Substitutions in a nanobody designed against a Bacillaceae DUF4440 domain-containing protein

The surface covered by the binder spanned helices, strands and neighbouring loops of the target, a DUF4440 domain-containing protein from Bacillaceae. All structures and effects described here were computed, and none was measured by experiment.

Target sequence: MDTDFAVLQNTFKKLEECLLQPEIRKSAEELDQLLADDFLEITSTGKRKDKRDCMDGLDIPEMKLSHFSIRILGEGIVQTIYTIQIFERKTLRSSIWRFDGLRWQMIFHQGTVAE

Starting nanobody (VHH) sequence: QVQLQESGGGLVQAGGSLRLSCTTSGFISNINQLSWFRQAPGEEREFVGAIRLDTGKIDYADSVKGRFTISRDNAKNTFYLQMNSLKTEDTAVYYCAAARLYEVYSRDSENMAYWGQGTQVTVSS

Backbone model:
């Protein structure tokens, strides 16, 4: 295999897609595993949220992911960049993931309303 | 939630062959590793082999290399262990196990998130 980057990109695409699923978004146990204790989110309305704010569960609207890519920011640090469509609304999204030696956890997420 | 169910165990004479199956169901997009472990009475669970799903890379324990073969059928969500040239020391309960998508590859049973109930393989002399 001569496409280690492509494999990594596909793995992170699947990981972000898992976070769109009701089984994950309504599970405190799965969210606890996926979000780092120092997780921070900046919402499209300019609010900061932390891991505790997410543990009540997330909304489960039908979301369509597209235009997915990754950037390797450093050892054990990956940024995802993608588009989410919810009904008529499109947002541009970015997450930062950190490897802790055993698993990847999201440490940052930001959504921005797109035109 | 992922469910794993093994089948295909049984009694076989030394030198014989047996194929184990592990059917996966539920939220299977949440896994990136499928593994076989085995446990003889009074022993700890021993790694047998695994496949890393994103790369297709297959890994075997030294004790079974050359005799056991891992394969899968994605259309049936089924993971196989073909066991050839069986020895009496291969007698054990065989378990299918899985690690989550966000977890690193590991041979360690403690790092597996999901387990089947096990299937008995008995190799008689």
């Amino acid at each position: 295999m001569d496409t280690d980057f492509a494999v990594l990109q596909n793995t992170f695409k699947k990981l972000e897609e898992c976070l769109l699923q009701p089984e994950i978004r309504k599970s405190a146990e799965e969210l606890d595993q996926l979000l780092a204790d120092d997780f921070l989110e900046i919402t499209s309305t300019g609010k900061r949220k932390d891991k505790r704010d997410c543990m009540d569960g997330l909304d489960i609207p039908e979301m369509k992911l597209s235009h997915f890519s990754i950037r390797i920011l450093g050892e054990g640090i990956v940024q995802t960049i993608y588009t989410i469509q919810i009904f008529e609304r499109k947002t541009l999204r970015s997450s930062i993931w950190r490897f802790d030696g055993l698993r990847w956890q999201m440490i940052f997420h930001q959504g921005t309303v797109a035109e | 939630q992922v469910q794993l169910q093994e089948s295909g165990g049984g009694l076989v004479q030394a030198g014989g062959s047996l194929r184990l199956s592990c059917t996966t169901s539920g939220f299977i997009s949440n896994i990136n590793q499928l593994s076989w472990f085995r446990q003889a009475p009074g022993e700890e669970r021993e790694f047998v082999g695994a496949i890393r799903l994103d790369t297709g890379k297959i890994d075997y324990a030294d004790s079974v290399k050359g005799r056991f073969t891992i394969s899968r059928d994605n259309a049936k969500n089924t993971f196989y262990l073909q066991m050839n040239s069986l020895k009496t020391e291969d007698t054990a309960v065989y378990y299918c196990a899985a690690a989550r998508l966000y977890e690193v590859y590991s041979r360690d049973s403690e790092n597996m998130a999901y387990w089947g109930q096990g299937t008995q393989v008995t190799v008689s002399s």

Residues were numbered sequentially along each chain, without an antibody numbering scheme. The site included the target's helical residues V7, K14, L15, C18, E23, I24, E29, E30, Q33 and L34, its strand residues F99, R103 and W104, and its loop residues Q21 and L102. Each variant was made from, and compared with, the best binder so far, called the parent.

Variant 1. S29Y in CDR1 and N111Q in CDR3 were made in the starting design, which had no reliable placement on the target and so no assignable contacts. For this binder, the pair was predicted to hinder binding and was dropped. The variant could not be placed reliably either, leaving the result unexplained.

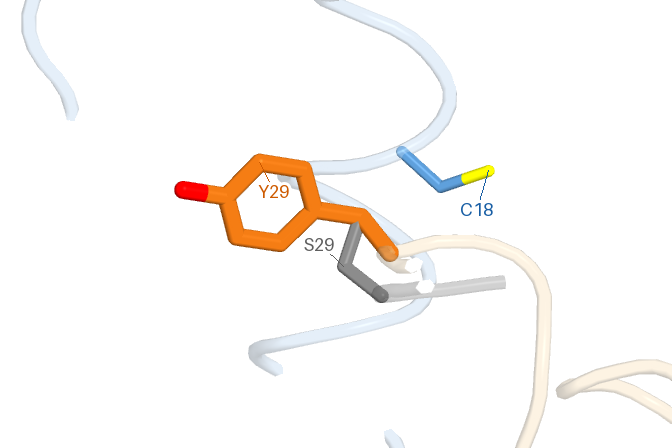
S29Y is shown near target C18, with the old side chain in gray, the new one in orange and the target in blue. Dashes in these pictures mark polar contacts in a single prediction; the text counts only contacts that most of the models share.

Variant 2. Y102I replaced a CDR3 tyrosine whose contacts were likewise unknown. After this substitution, the binder showed a predicted gain in affinity and became the parent. It now adopted a defined pose, with I102 against target Q33, R103 and W104 and a main-chain hydrogen bond to the W104 backbone. The smaller side chain may have let the two backbones approach closely enough to pair.

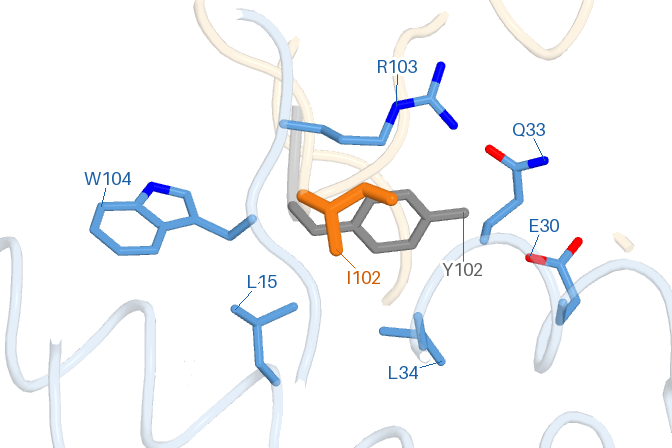
Y102I is shown with target L15, E30, Q33, L34, R103 and W104.

Variant 3. F27N put a small amide in place of a CDR1 ring that rested on target E23. Judged against the parent, the variant's modelled hold on the target was far looser, and F27 stayed. The binder no longer had a dependable pose, suggesting that the ring helped to anchor CDR1.

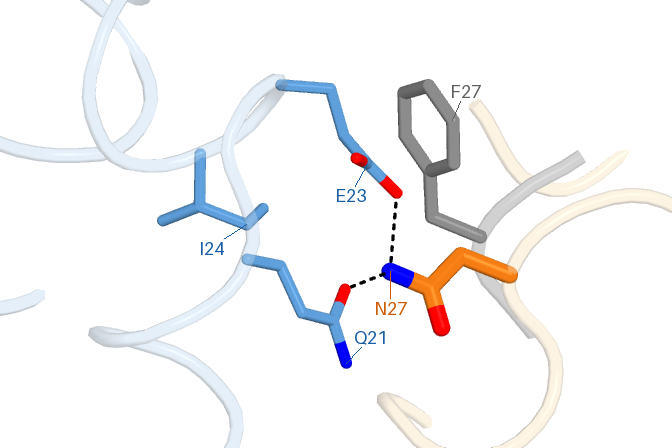
F27N is shown with target Q21, E23 and I24.

Variant 4. E103Y replaced a CDR3 glutamate that lay against target R103 and formed a salt bridge with it. In this model, the substitution appeared to leave the binder far better at binding, and it was carried forward. Y103 contacted target L102 as well as R103. Elsewhere, binder F27 gained contact with target C18 and I24, and binder I102 with target L15. A broad ring covering leucine and arginine was probably worth more than the charge pair, and seemed to seat both loops more closely.

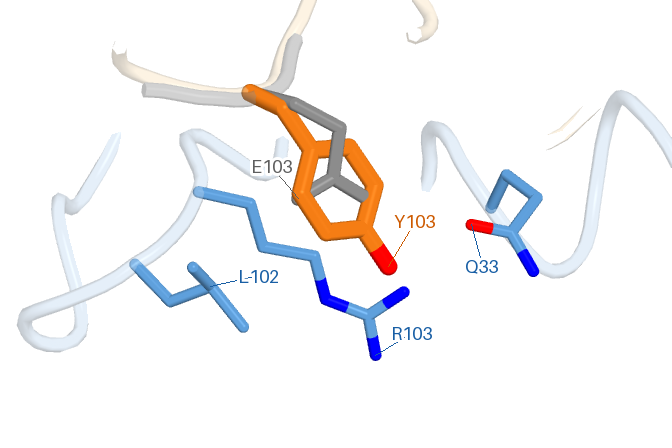
E103Y is shown with target Q33, L102 and R103.

Variant 5. R100Y and L101K were combined in CDR3. R100 had formed salt bridges with target E29 and E30 and leaned on Q33, while L101 had lain against target K14 and L15. The pair was predicted to hinder binding severely and was discarded. No trustworthy pose remained. Removing the charge pairing and bringing a lysine near target K14 were both plausible causes, but their effects could not be separated.

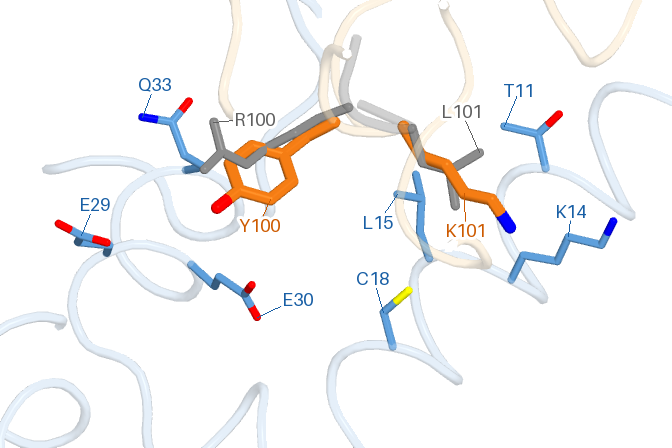
R100Y and L101K are shown with target K14, L15, E29, E30 and Q33.

Variant 6. N30L replaced a CDR1 asparagine that was hydrogen-bonded to target E30. The binder then showed a computed loss in affinity relative to the parent, which was retained. L30 reached target C18 and I24, but binder F27 lost contact with target C18, binder I102 with target W104, and binder V104 with target L102. The leucine may have competed with F27 for its patch while giving up a useful polar bond.

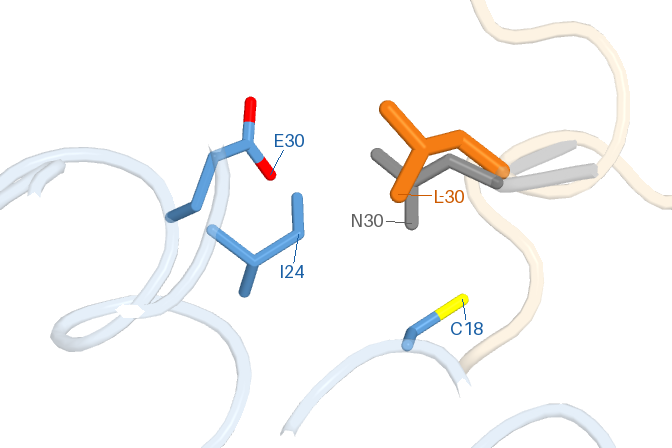
N30L is shown with target C18, I24 and E30.

Variant 7. I102L moved the branch point of a side chain that touched target L15, Q33, R103 and W104. The variant's predicted hold was neither appreciably firmer nor looser, so the parent stood. The leucine kept the backbone bond to target W104 and exchanged packing against L15 and W104 for contact with L34. The two isomers apparently filled the space about equally well.

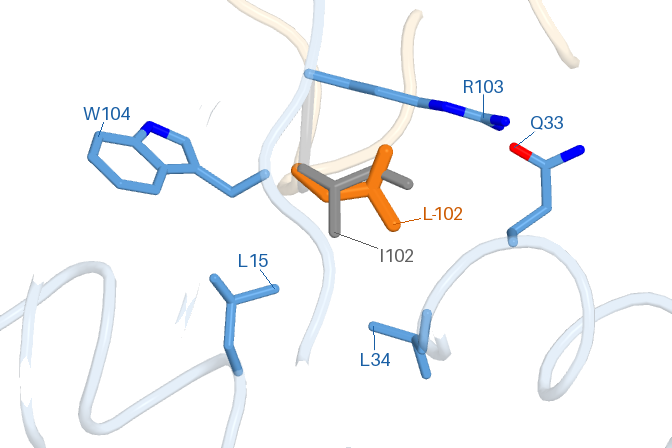
I102L is shown with target L15, Q33, L34, R103 and W104.

Variant 8. I102H placed a polar ring where isoleucine met target L15, Q33, R103 and W104. In the model, this left the binder better at binding, and the variant became the parent. H102 preserved those contacts and the backbone pairing, reached target L34, and added hydrogen bonds to Q33 and the W104 main chain. The gain probably came from satisfying polar groups that an aliphatic side chain could not.

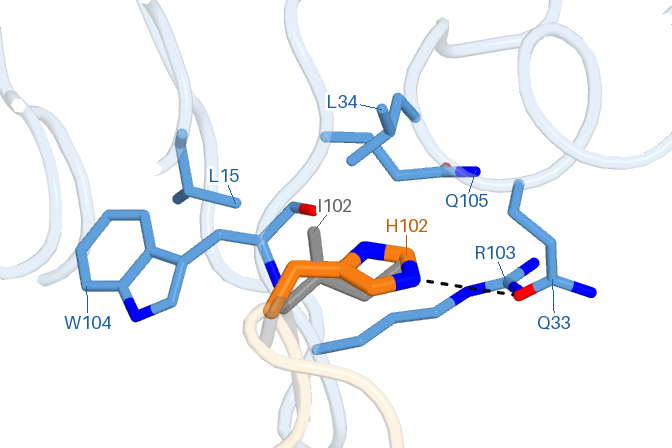
I102H is shown with target L15, Q33, L34, R103, W104 and Q105.

Variant 9. H102V exchanged the histidine, with its hydrogen bonds to target Q33 and W104, for a short branched residue. For this binder, the substitution was predicted to hinder binding and was not kept. V102 retained the backbone pairing and touched target L34, R103 and W104. The loss of the side-chain hydrogen bonds, and of contact with target L15 and Q33, likely explained the decline.

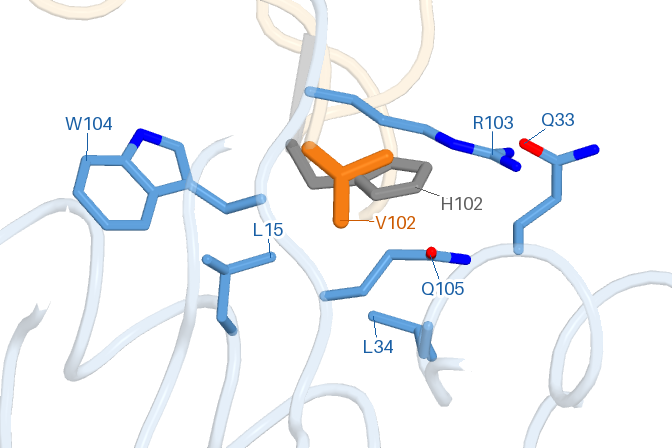
H102V is shown with target L15, Q33, L34, R103, W104 and Q105.

Variant 10. S29I in CDR1 was paired with Y114V in CDR3. S29 had only grazed target C18, and Y114 had been hydrogen-bonded to target E30. The binder showed a large predicted loss in affinity, and both substitutions were dropped. I29 settled against target C18 and Q21, and binder H102 gained a bond to the target Q33 backbone. However, V114 made no lasting contact, binder F27 left target C18, and binder N111 left target L102. Crowding of F27 or loss of the tyrosine could each have contributed.

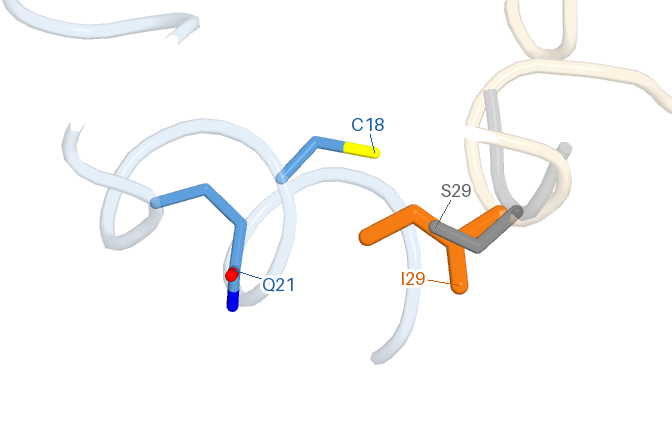
S29I is shown with target C18 and Q21.

Variant 11. D54Q lengthened and neutralised a CDR2 side chain that sat against target V7. Judged against the parent, the variant's computed hold was looser, so D54 remained. Q54 merely brushed target V7, N10, T11 and K14, while binder N111 lost contact with target L102 and binder Y114 its bond to target E30. The longer side chain may have lacked a settled position and shifted the binder.

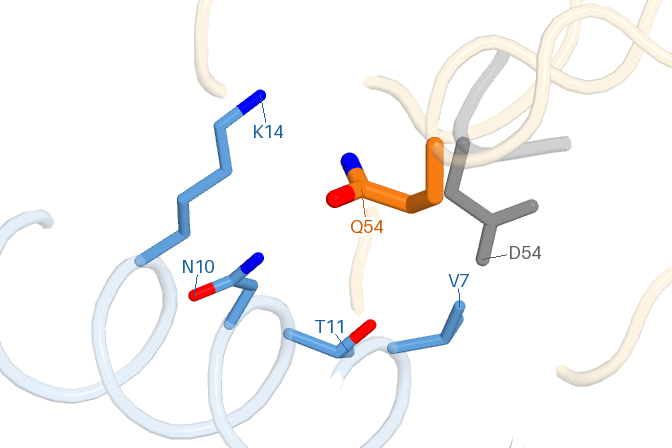
D54Q is shown with target V7, N10, T11 and K14.

Variant 12. Y103F and V104L were made together in CDR3. In this parent, Y103 covered target L102 and R103 and was hydrogen-bonded to the arginine; V104 touched target F99 and L102 and paired with the L102 backbone. The substitutions appeared to leave the modelled binder worse at binding and were set aside. The new residues kept these contacts except the hydrogen bond to target R103. The missing hydroxyl was one possible cause, and added bulk at binder position 104 another.

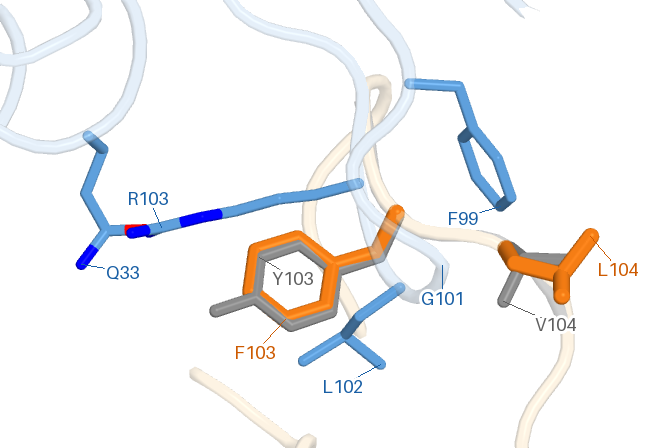
Y103F and V104L are shown with target Q33, F99, G101, L102 and R103.

Variant 13. N30S shortened the binder side chain that was hydrogen-bonded to target E30. It was predicted to hinder binding, and the parent was unchanged. S30 made only glancing contact with target C18, while binder F27 lost target E23 and binder Y114 lost its bond to target E30. Serine, although polar, was probably too short to replace the amide.

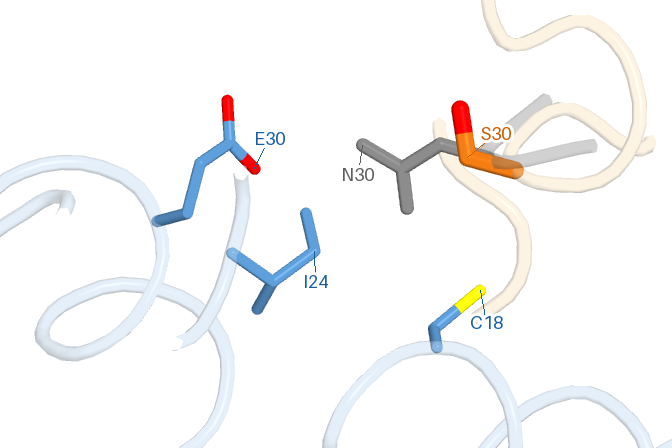
N30S is shown with target C18, I24 and E30.

Variant 14. N30D turned the same amide, the partner of target E30, into a carboxylate of similar shape. The binder then showed a large computed loss in affinity, and N30 was kept. D30 brought a negative charge close to target E30, and the same F27 and Y114 contacts disappeared as with serine. Charge repulsion, on top of the lost hydrogen-bond donor, likely made aspartate costlier than serine or leucine.

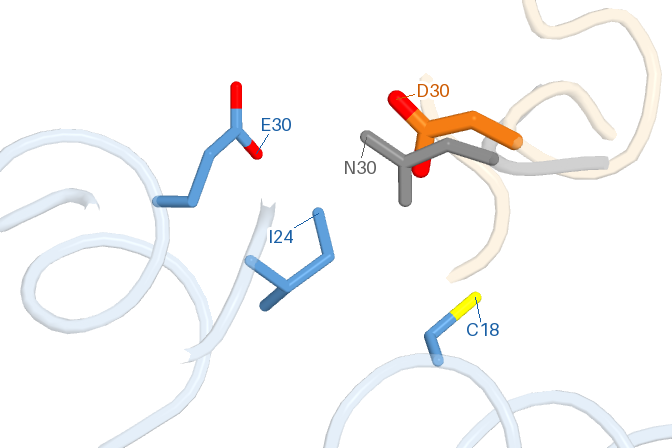
N30D is shown with target C18, I24 and E30.

Variant 15. H102N and V104A made two CDR3 side chains smaller. H102 had touched target L15, Q33, L34, R103 and W104, bonding to Q33 and W104, and V104 had rested on target F99 and L102. The variant's predicted hold was firmer than the parent's, and both substitutions were carried forward. N102 lay against target L15, L34 and W104 and hydrogen-bonded to the main chains of Q33 and W104. A104 still touched target F99, and both positions kept their backbone pairing. A compact amide and a small neighbour may have allowed a closer fit, although neither was tested alone.

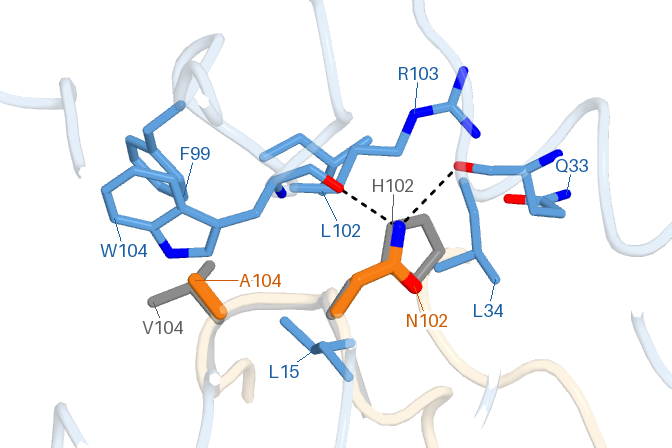
H102N and V104A are shown with target L15, Q33, L34, F99, L102, R103 and W104.

Variant 16. R100D reversed the charge of the arginine that paired with target E29 and E30 and lay along Q33. In this model, it left the binder far worse at binding and was rejected. D100 scarcely reached target Q33. Binder N102 gained a hydrogen bond to that glutamine, but Y103 lost its own; binder N30 also lost its bond to target E30, and F27 its contact with target C18. Replacing salt bridges with an acid facing an acidic patch probably unsettled both loops.

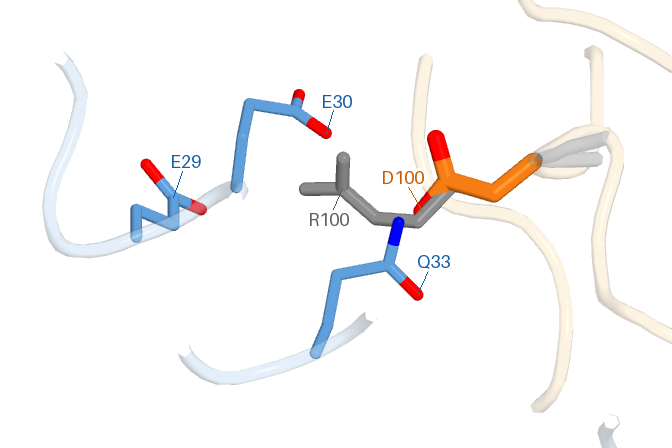
R100D is shown with target E29, E30 and Q33.

The best design overall was variant 15, which differed from the start by Y102N, E103Y and V104A. It had a confidently modelled interface and was predicted to bind far better than the starting nanobody.

Final sequence: QVQLQESGGGLVQAGGSLRLSCTTSGFISNINQLSWFRQAPGEEREFVGAIRLDTGKIDYADSVKGRFTISRDNAKNTFYLQMNSLKTEDTAVYYCAAARLNYAYSRDSENMAYWGQGTQVTVSS

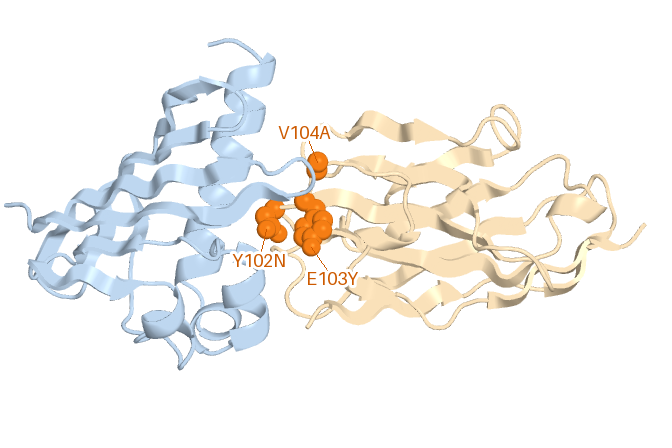
The final complex is shown with the target in pale blue, the binder in pale orange and the side chains that differ from the start as orange spheres.

Taken together, the predictions favored a CDR3 whose backbone at positions 102 and 104 paired with target W104 and L102. At binder position 102 they preferred a compact hydrogen-bonding side chain, histidine or asparagine (the latter tested only with A104), to aliphatic residues or the original tyrosine. Tyrosine was favored over glutamate at 103, where it covered target L102 and R103, and alanine sufficed at 104 beside target F99. Around this core, the favored binder kept R100 against target E29 and E30, L101 on target K14 and L15, and D54 on target V7. In CDR1 it kept an aromatic F27 over target C18, Q21, E23 and I24, and a neutral amide at 30 bonded to target E30. The predictions argued most clearly against acids at binder positions 30 and 100 and against losing the F27 ring, and more tentatively against larger hydrophobic residues at 29 or 30, where new contacts came with losses elsewhere.